Target, a CENP-V/GFA domain-containing protein from Onygenales: MACESPPGLEEWQQKPPYQIQGGEKFGTVYWTGKCHCGRVEYRINRERPLDSKYCHCTGCQVLHGAPFQWAAIFHKSDMTFTHGHQGLNFYNSAEQQHAHHLPCKVSCSYCHSPIMDEGRNVILLFPGLCEVEGKAAVGKTVQQIFEPR

Starting design, a 94-residue minibinder: GLEVKIISKYGPQNPEDVRNPKKREVIRILRRALGRSTMEEVVREFRRRFGDEIEMEVRPEDDAIVLEIDGDLVWVLFDFDRRGRITRVIFIDD

Predicted starting complex, target first:
Amino acid sequence: MACESPPGLEEWQQKPPYQIQGGEKFGTVYWTGKCHCGRVEYRINRERPLDSKYCHCTGCQVLHGAPFQWAAIFHKSDMTFTHGHQGLNFYNSAEQQHAHHLPCKVSCSYCHSPIMDEGRNVILLFPGLCEVEGKAAVGKTVQQIFEPR
Amino acid sequence: GLEVKIISKYGPQNPEDVRNPKKREVIRILRRALGRSTMEEVVREFRRRFGDEIEMEVRPEDDAIVLEIDGDLVWVLFDFDRRGRITRVIFIDD
């Protein structure tokens, strides 16, 4: 099977969002995300983030190359990768190391699209990659749902 | 509004129900900071109050402070006004 892996995977690789949750088991998909090159894809099964915010600091500009950062908070279990999750970079800013040491920044290893800031039970998703899946939000766009209140 | 919001998958959502003494004190400091303090002032108060009892990472790239409190990871996310005073805090008990 395409998702079977060699023995000895790390514990975090065996949990959401890295343990792929396919089909009807995952439930209703409200949002999908894809990096710029398309190698990394994911789905979100929670209609509204727990909260969201903009970050306007100069530090955000350096790391993200943008005038502000936009993050939406979800539980890890709200998300599943569907493709390309073995092609991710992990960056722990406190240690300045490429390692899956939490919390860490997660990005596509090929095109460098930022995906999320990963915590232990939560993710701070960067929703610029997200699109509406079917009837994900009644009468609302991704921006309206994911924008800070 | 000026507020401290709690996000926790397994714990209380109401600040009044948080039981860990260090987390309660963090929340108390954050509530006092609303409308008054900068993030830098909060960092100094956390260091003064807790010293080496907690680990703290200041993340300017995310307008955040990440704390490790008794083995738990806590994110403290900030919104600011134009003068850099805190207007909202999201406390994530991760």
């Amino acid at each position: 099977m395409a998702c079977e892996s060699p023995p000895g995977l790390e514990e975090w690789q065996q949990k959401p969002p890295y343990q792929i949750q396919g089909g009807e088991k995952f439930g209703t998909v409200y949002w999908t995300g894809k990096c710029h090159c398309g190698r990394v894809e994911y789905r979100i099964n929670r209609e509204r983030p727990l909260d969201s915010k903009y970050c306007h600091c100069t530090g955000c500009q350096v790391l993200h190359g943008a005038p502000f950062q936009w993050a939406a908070i979800f539980h890890k279990s709200d998300m599943t990768f569907t493709h390309g999750h073995q092609g991710l970079n992990f960056y722990n800013s406190a240690e300045q190391q490429h390692a899956h040491h939490l919390p860490c920044k997660v990005s596509c290893s090929y095109c460098h699209s930022p995906i999320m800031d990963e915590g232990r039970n939560v993710i701070l998703l960067f929703p610029g990659l997200c699109e509406v899946e079917g009837k994900a939000a009644v009468g609302k766009t991704v921006q309206q749902i994911f924008e800070p209140r | 509004g000026l507020e401290v919001k709690i996000i926790s998958k397994y714990g209380p959502q109401n600040p009044e129900d948080v039981r860990n003494p260090k987390k309660r004190e963090v929340i108390r400091i954050l509530r006092r900071a609303l409308g008054r303090s900068t993030m830098e002032e909060v960092v100094r108060e956390f260091r003064r109050r807790f010293g080496d009892e907690i680990e703290m990472e200041v993340r300017p790239e995310d307008d955040a402070i990440v704390l490790e409190i008794d083995g738990d990871l806590v994110w403290v996310l900030f919104d600011f006004d134009r003068r850099g005073r805190i207007t909202r805090v999201i406390f994530i008990d991760d």

The target site includes strand residues such as Asp51, Lys53, Ile73 and Leu124, a helical patch at Gly59, Cys60 and Leu63, and loops carrying Ser93, Pro103 and Arg120. Nothing here is measured: all structures and effects on binding are computed. Edits are always on the binder, and "the template" means the best design so far.

### Trial 1

Tyr10Glu/Ala64Ser changes a loop tyrosine that grazes target Asn121 and a strand alanine with no steady contact. With these edits, binding is likely to be better, so this becomes the template. Glu10 only brushes target His75, and Ser64 makes no lasting contact. The backbone of binder Ser8 and Lys9 now hydrogen-bonds to His75, so the benefit may be indirect.

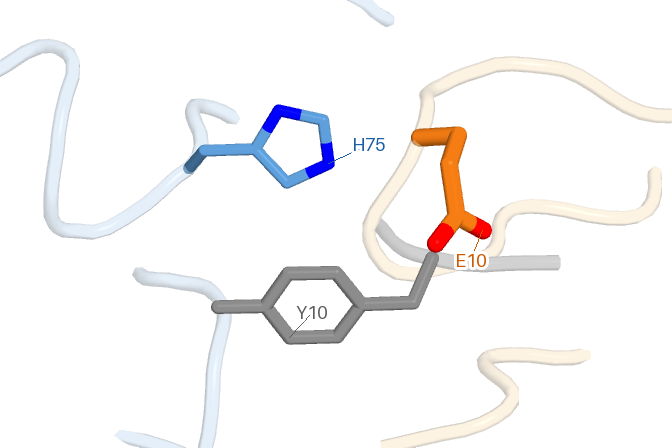
Tyr10Glu near target His75, with the old side chain gray, the new one orange and the target blue. Here and below, any dashes link polar atoms that lie close in one sampled model; only those that persist from model to model count as bonds in the text.

### Trial 2

Pro12Glu/Asp62Trp replaces two loop residues: Pro12 rests on target Leu50, and Asp62 hydrogen-bonds to target Ser93. Predicted binding moves upward, and both edits stay. Glu12 hardly reaches Leu50, but Trp62 spreads over target Gly59, Cys60, Leu63, Ser93 and Lys105. Covering that partly nonpolar patch is the likelier source of the gain.

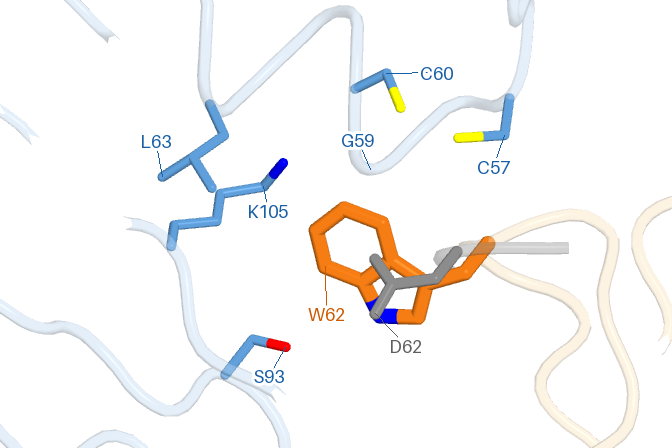
Asp62Trp with target Cys57, Gly59, Cys60, Leu63, Ser93 and Lys105.

### Trial 3

In Lys5Thr/Ser8Thr/Arg88Tyr, the outgoing strand residues Lys5 and Arg88 both form salt bridges with target Asp51, while Ser8 bonds to target His75 through its backbone. Carrying these edits, the binder is predicted to outperform the template and replaces it. Thr8 keeps the backbone bond, Thr5 lies against Asp51, and Tyr88 hydrogen-bonds to it. Both Thr5 and Tyr88 also bond to target Arg149, so less positive charge near that arginine may help.

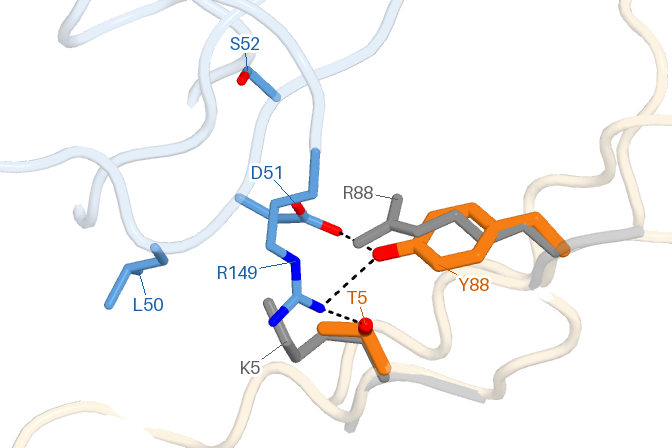
Lys5Thr and Arg88Tyr with target Leu50, Asp51, Ser52 and Arg149.

### Trial 4

Glu3Ala/Ile7Asn alters the first strand, where Glu3 pairs with target Arg149 and Ile7 nestles against target Leu50 and Ile73. Binding is likely to be far poorer, and the template stands. Ala3 loses contact, Asn7 only skims target Leu50 and Asp51, and the binder shifts on the target. A polar amide probably suits that hydrophobic spot badly, though the lost salt bridge may contribute.

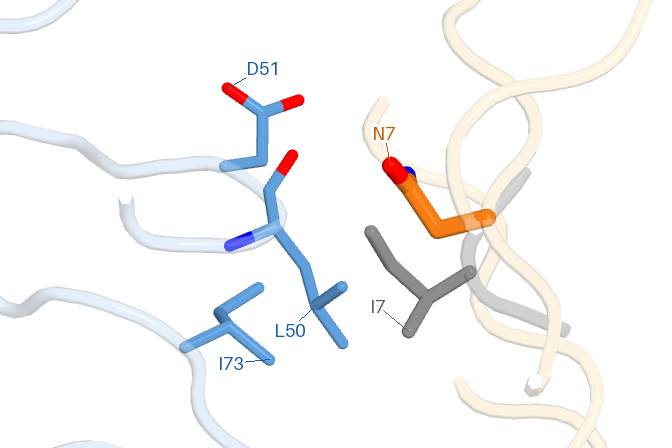
Ile7Asn with target Leu50, Asp51 and Ile73.

### Trial 5

Next is Thr5Arg/Glu61Phe/Trp62Asp. Thr5 touches target Asp51 and Arg149, Glu61 lies along target Thr58 and Gly59, and Trp62 covers the helical patch. The predicted direction is steeply downward, so none is kept. Arg5 pairs with Asp51 but sits near the like-charged Arg149, Phe61 leans on Thr58, and Asp62 retains only a hydrogen bond to target Ser93. Uncovering the patch plausibly accounts for part of the loss.

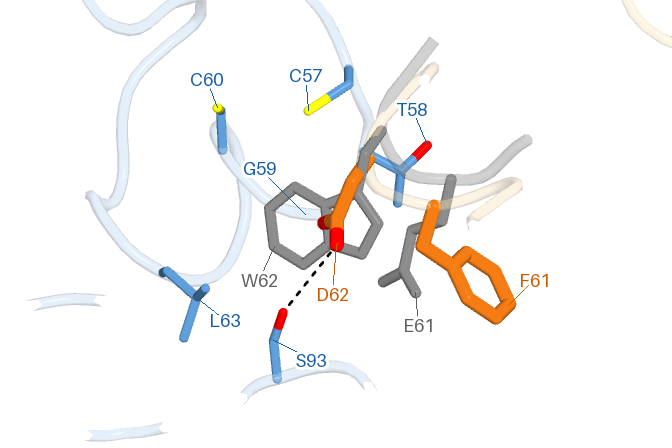
Trp62Asp and Glu61Phe with target Cys57, Thr58, Gly59, Cys60, Leu63 and Ser93.

### Trial 6

Thr5Arg/Trp62Met revisits the threonine beside target Asp51 and the tryptophan on the helical patch. This binder is predicted to bind worse than the template and is dropped. Met62 touches target Cys57, Gly59 and Leu63, and Arg5 again approaches target Arg149. Methionine may replace the ring's nonpolar contacts better than aspartate, but the milder loss could also reflect leaving binder Glu61 alone.

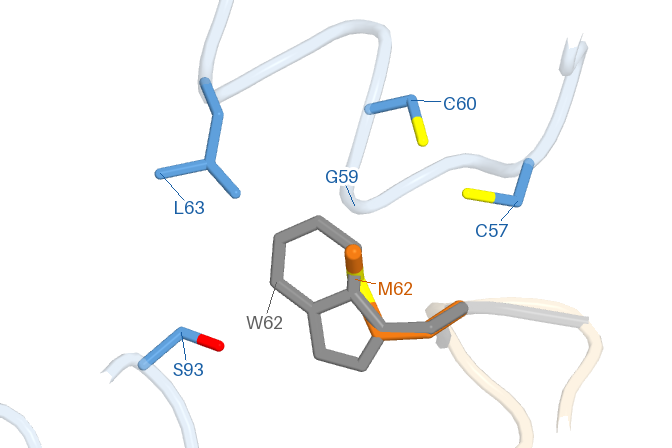
Trp62Met with target Cys57, Gly59, Cys60, Leu63 and Ser93.

### Trial 7

Thr5Lys/Glu55Asn/Trp62Pro changes those same two contact residues, plus a strand glutamate with no steady target partner. Binding is likely to improve, making this the template. Lys5 regains its salt bridge to target Asp51, Asn55 stays out of contact, and Pro62 sits on target Cys55.

The surrounding binder loop also changes partners. Arg59 and Pro60 reach target Pro103 and Ala94 respectively, while Glu61 now occupies the helical patch and pairs with target Lys105. Proline may hold the loop in a favorable shape, which would mean position 62 does not need bulk.

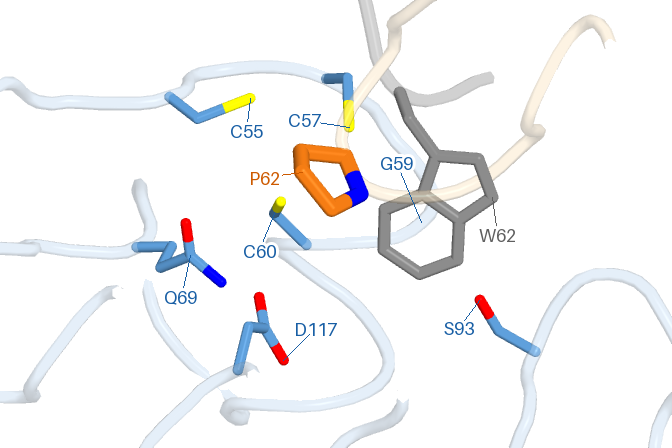
Trp62Pro with target Cys55, Cys57, Gly59, Cys60, Gln69, Ser93 and Asp117.

### Trial 8

Glu3Asp/Glu61Arg/Phe78Met involves Glu3, now out of contact, Glu61, which bonds to target Ser93 and Lys105, and Phe78, whose backbone bonds to target Lys53. Predicted binding falls sharply, and the template is unchanged. Asp3 remains unengaged and Met78 preserves the backbone bond, but Arg61 touches only target Thr58. Reversing the charge beside Lys105 probably dislodges the loop, as binder Arg59 and Pro60 lose contacts too.

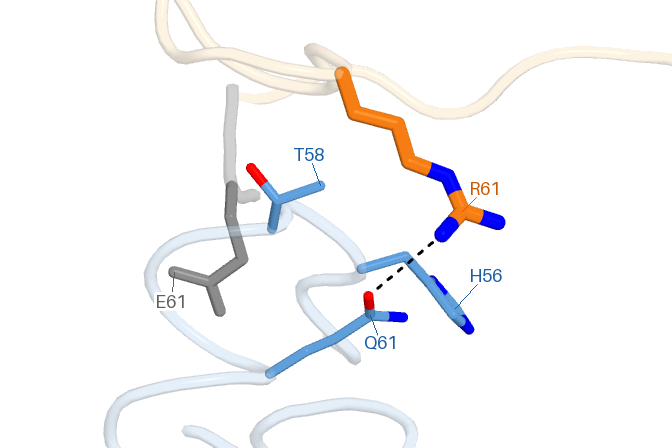
Glu61Arg with target His56, Thr58 and Gln61.

### Trial 9

Glu3Asp/Arg59Asn changes the unengaged glutamate and the arginine that lies on target Pro103 and bonds to its backbone. The resulting binder is expected to bind worse and is set aside. Neither new residue holds a steady contact, and binder Glu61 slips off target Gly59 and Cys60. Asparagine is probably too short and polar to cover Pro103.

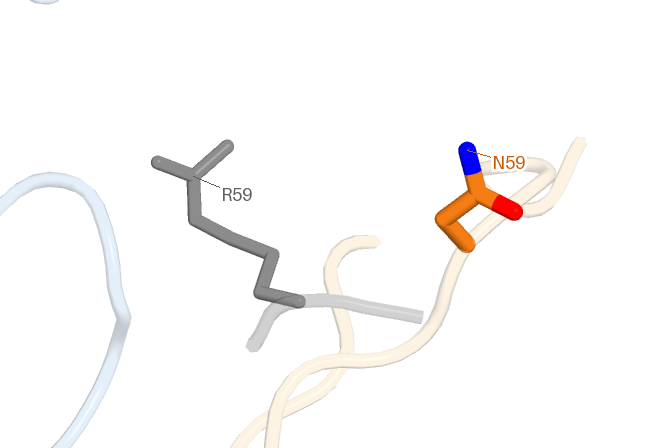
Arg59Asn, with no target residue close enough to draw.

### Trial 10

In Glu10Tyr/Trp75Asn/Ile90His, Glu10 starts out grazing target His75. On the binder's strands, Trp75 lies over target Pro103, Gly119 and Leu124, and Ile90 meets target Asp51 and Ile73. Binding is likely to be much poorer, so the template stays. Tyr10 remains marginal, and His90 keeps its neighbors while hydrogen-bonding to Asp51, but Asn75 loses all steady contact. Removing the large aromatic surface seems the main cost, though it is not tested alone.

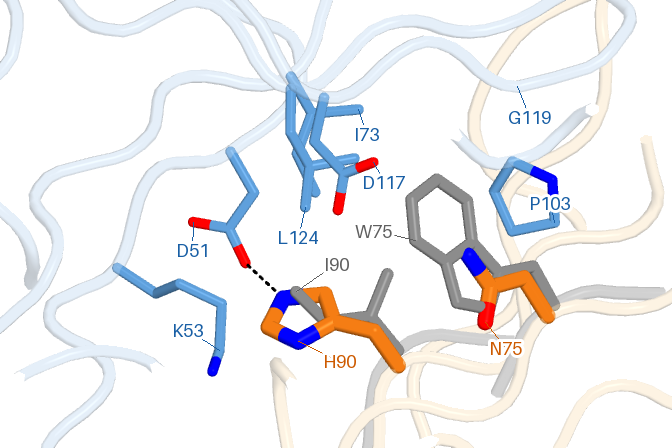
Ile90His and Trp75Asn with target Asp51, Lys53, Ile73, Pro103, Asp117, Gly119 and Leu124.

### Trial 11

Arg59Leu/Tyr88Arg replaces the arginine on target Pro103 and the tyrosine touching target Asp51 and Arg149. Predicted binding hardly moves, and the template is retained. Leu59 still covers Pro103 without the hydrogen bond, suggesting that nonpolar contact is what counts there. Arg88 forms a salt bridge with Asp51 but brings like charge near Arg149. The two edits could also be offsetting each other.

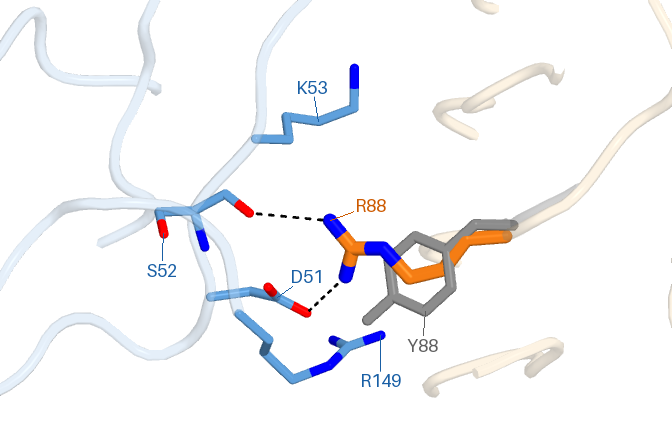
Tyr88Arg with target Asp51, Ser52, Lys53 and Arg149.

### Trial 12

Leu73Phe/Asp79Asn sits on the binder's fourth strand, where Leu73 touches target Arg120 and Asp79 forms a salt bridge with target Lys53. With this pair, the binder is predicted to bind better, and it becomes the template. Phe73 stays on Arg120, Asn79 hydrogen-bonds to Lys53, and binder Trp75 extends to target Val122. An aromatic face may suit the arginine better, and the salt bridge appears dispensable, but neither edit can be credited separately.

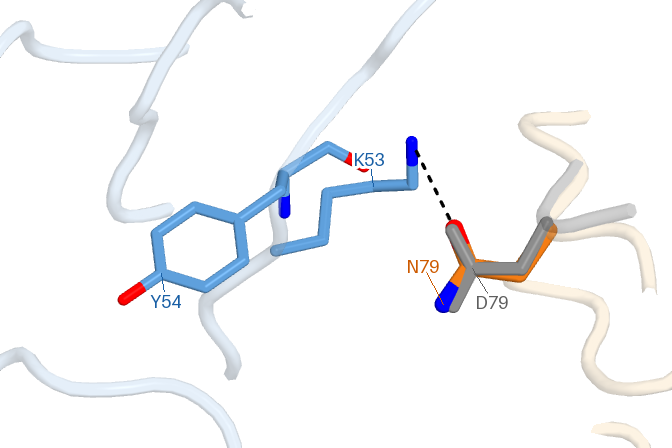
Asp79Asn with target Lys53 and Tyr54.

### Trial 13

Ile92Phe/Asp94Leu changes the binder's C-terminal end. Ile92 touches target Val122, and Asp94 hydrogen-bonds to the backbone of target Arg120, Asn121 and Val122. Binding is likely to be poorer, so neither edit is kept. Phe92 reaches target Ile73, which binder Ile7 no longer touches. Leu94 rests on Asn121 and Val122, but its side chain cannot accept hydrogen bonds, a plausible cost against that loop.

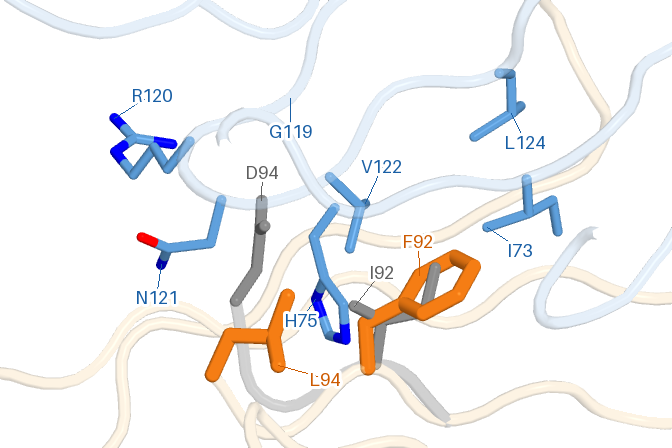
Asp94Leu and Ile92Phe with target Ile73, His75, Gly119, Arg120, Asn121, Val122 and Leu124.

### Trial 14

Glu57Met/Glu61Tyr replaces a strand glutamate that skims target Ala94 and Pro103, and the loop glutamate bonded to target Ser93 and Lys105. The predicted change is strongly downward, leaving the template in place. Met57 is still peripheral, Tyr61 merely brushes target His56, Cys57 and Thr58, and binder Arg59 leaves Pro103. Losing the carboxylate probably unseats the loop.

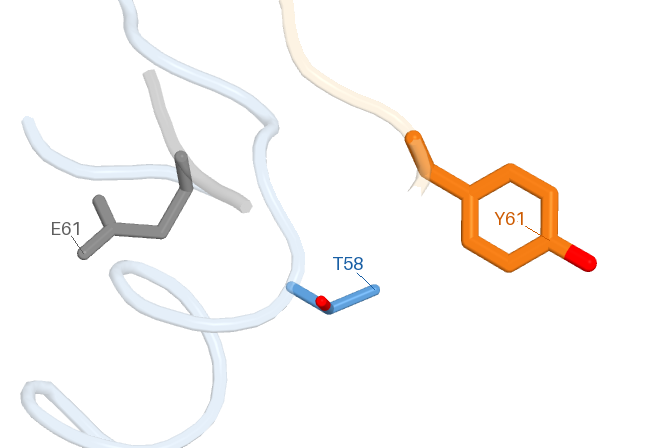
Glu61Tyr near target Thr58.

### Trial 15

Glu61Asp/Ile92Phe shortens the acid paired with target Lys105 and enlarges the residue on target Val122. This binder is predicted to bind worse than the template and is discarded. Asp61 keeps the salt bridge but loses target Ser93 and Cys60, so reach may matter alongside charge. Phe92 again meets target Ile73 as binder Ile7 loses it, hinting at crowding.

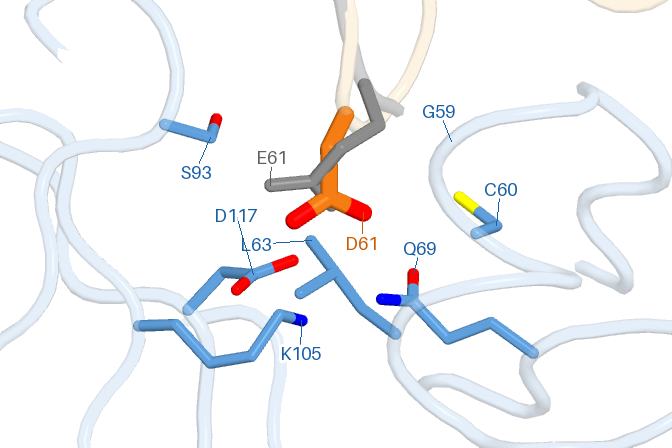
Glu61Asp with target Gly59, Cys60, Leu63, Gln69, Ser93, Lys105 and Asp117.

### Trial 16

Glu57Leu/Glu61Ile puts aliphatic side chains in place of the glutamates near target Ala94 and on the helical patch. Binding is likely to be far weaker, and the template holds. Leu57 stays at the fringe, while Ile61 leaves the patch and only grazes target Cys57 and Thr58. Hydrophobicity alone apparently cannot replace the bonds to target Ser93 and Lys105.

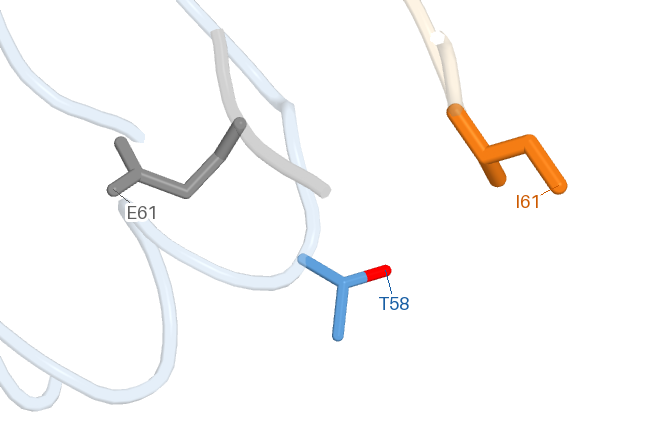
Glu61Ile near target Thr58.

### Trial 17

Glu57Gln/Pro62Asp changes the glutamate skimming target Ala94 and Pro103, and the proline on target Cys55. Predicted binding drops steeply, so both edits are rejected. Gln57 and Asp62 make only glancing contacts, and binder Pro60 loses target Ser93 and Ala94. The loop may relax without Pro62. However, every trial that replaces Glu57 fares badly, so it could matter in a way its contacts do not show.

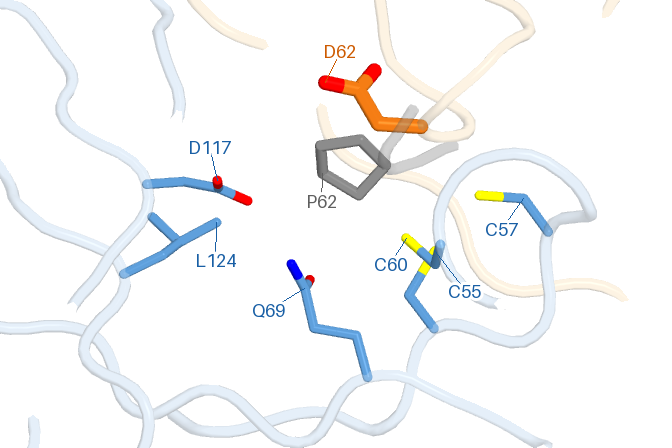
Pro62Asp with target Cys55, Cys57, Cys60, Gln69, Asp117 and Leu124.

### The final design

The best design comes from trial 12 and is predicted to bind far better than the start, with a confidently modelled interface. It carries Ser8Thr/Tyr10Glu/Pro12Glu/Glu55Asn/Asp62Pro/Ala64Ser/Leu73Phe/Asp79Asn/Arg88Tyr.

Final sequence: GLEVKIITKEGEQNPEDVRNPKKREVIRILRRALGRSTMEEVVREFRRRFGDEINMEVRPEPDSIVLEIDGDFVWVLFNFDRRGRITYVIFIDD

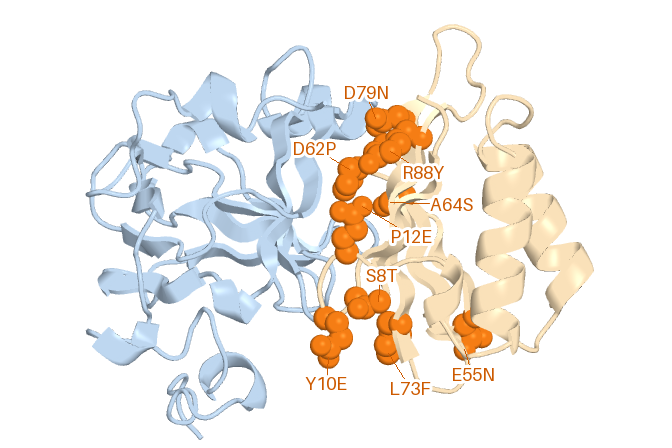
The final complex, with the target pale blue, the binder pale orange and side chains that differ from the start as orange spheres.

### What this target wants

Since edits always come in groups, preferences at single positions are inferences. The predictions favor hydrophobic side chains on the binder's strands: Ile7 against target Leu50 and Ile73, Trp75 across target Pro103 and Leu124, and isoleucines at 90 and 92. Around this core, they favor binder Phe73 on target Arg120, Asn79 at target Lys53, and Asp94 bonding to the target's 120–122 backbone. Binder Lys5 and Tyr88 suit target Asp51, though arginine at 88 appears tolerated.

In the binder loop, the predictions favor Glu61 reaching target Ser93 and Lys105, Pro62 beside it, and a residue at 59 that can cover target Pro103, such as arginine or leucine. They argue against small polar residues at binder positions 7, 59 and 75, aspartate at 62, phenylalanine at 92, and replacing Glu57 or, above all, Glu61.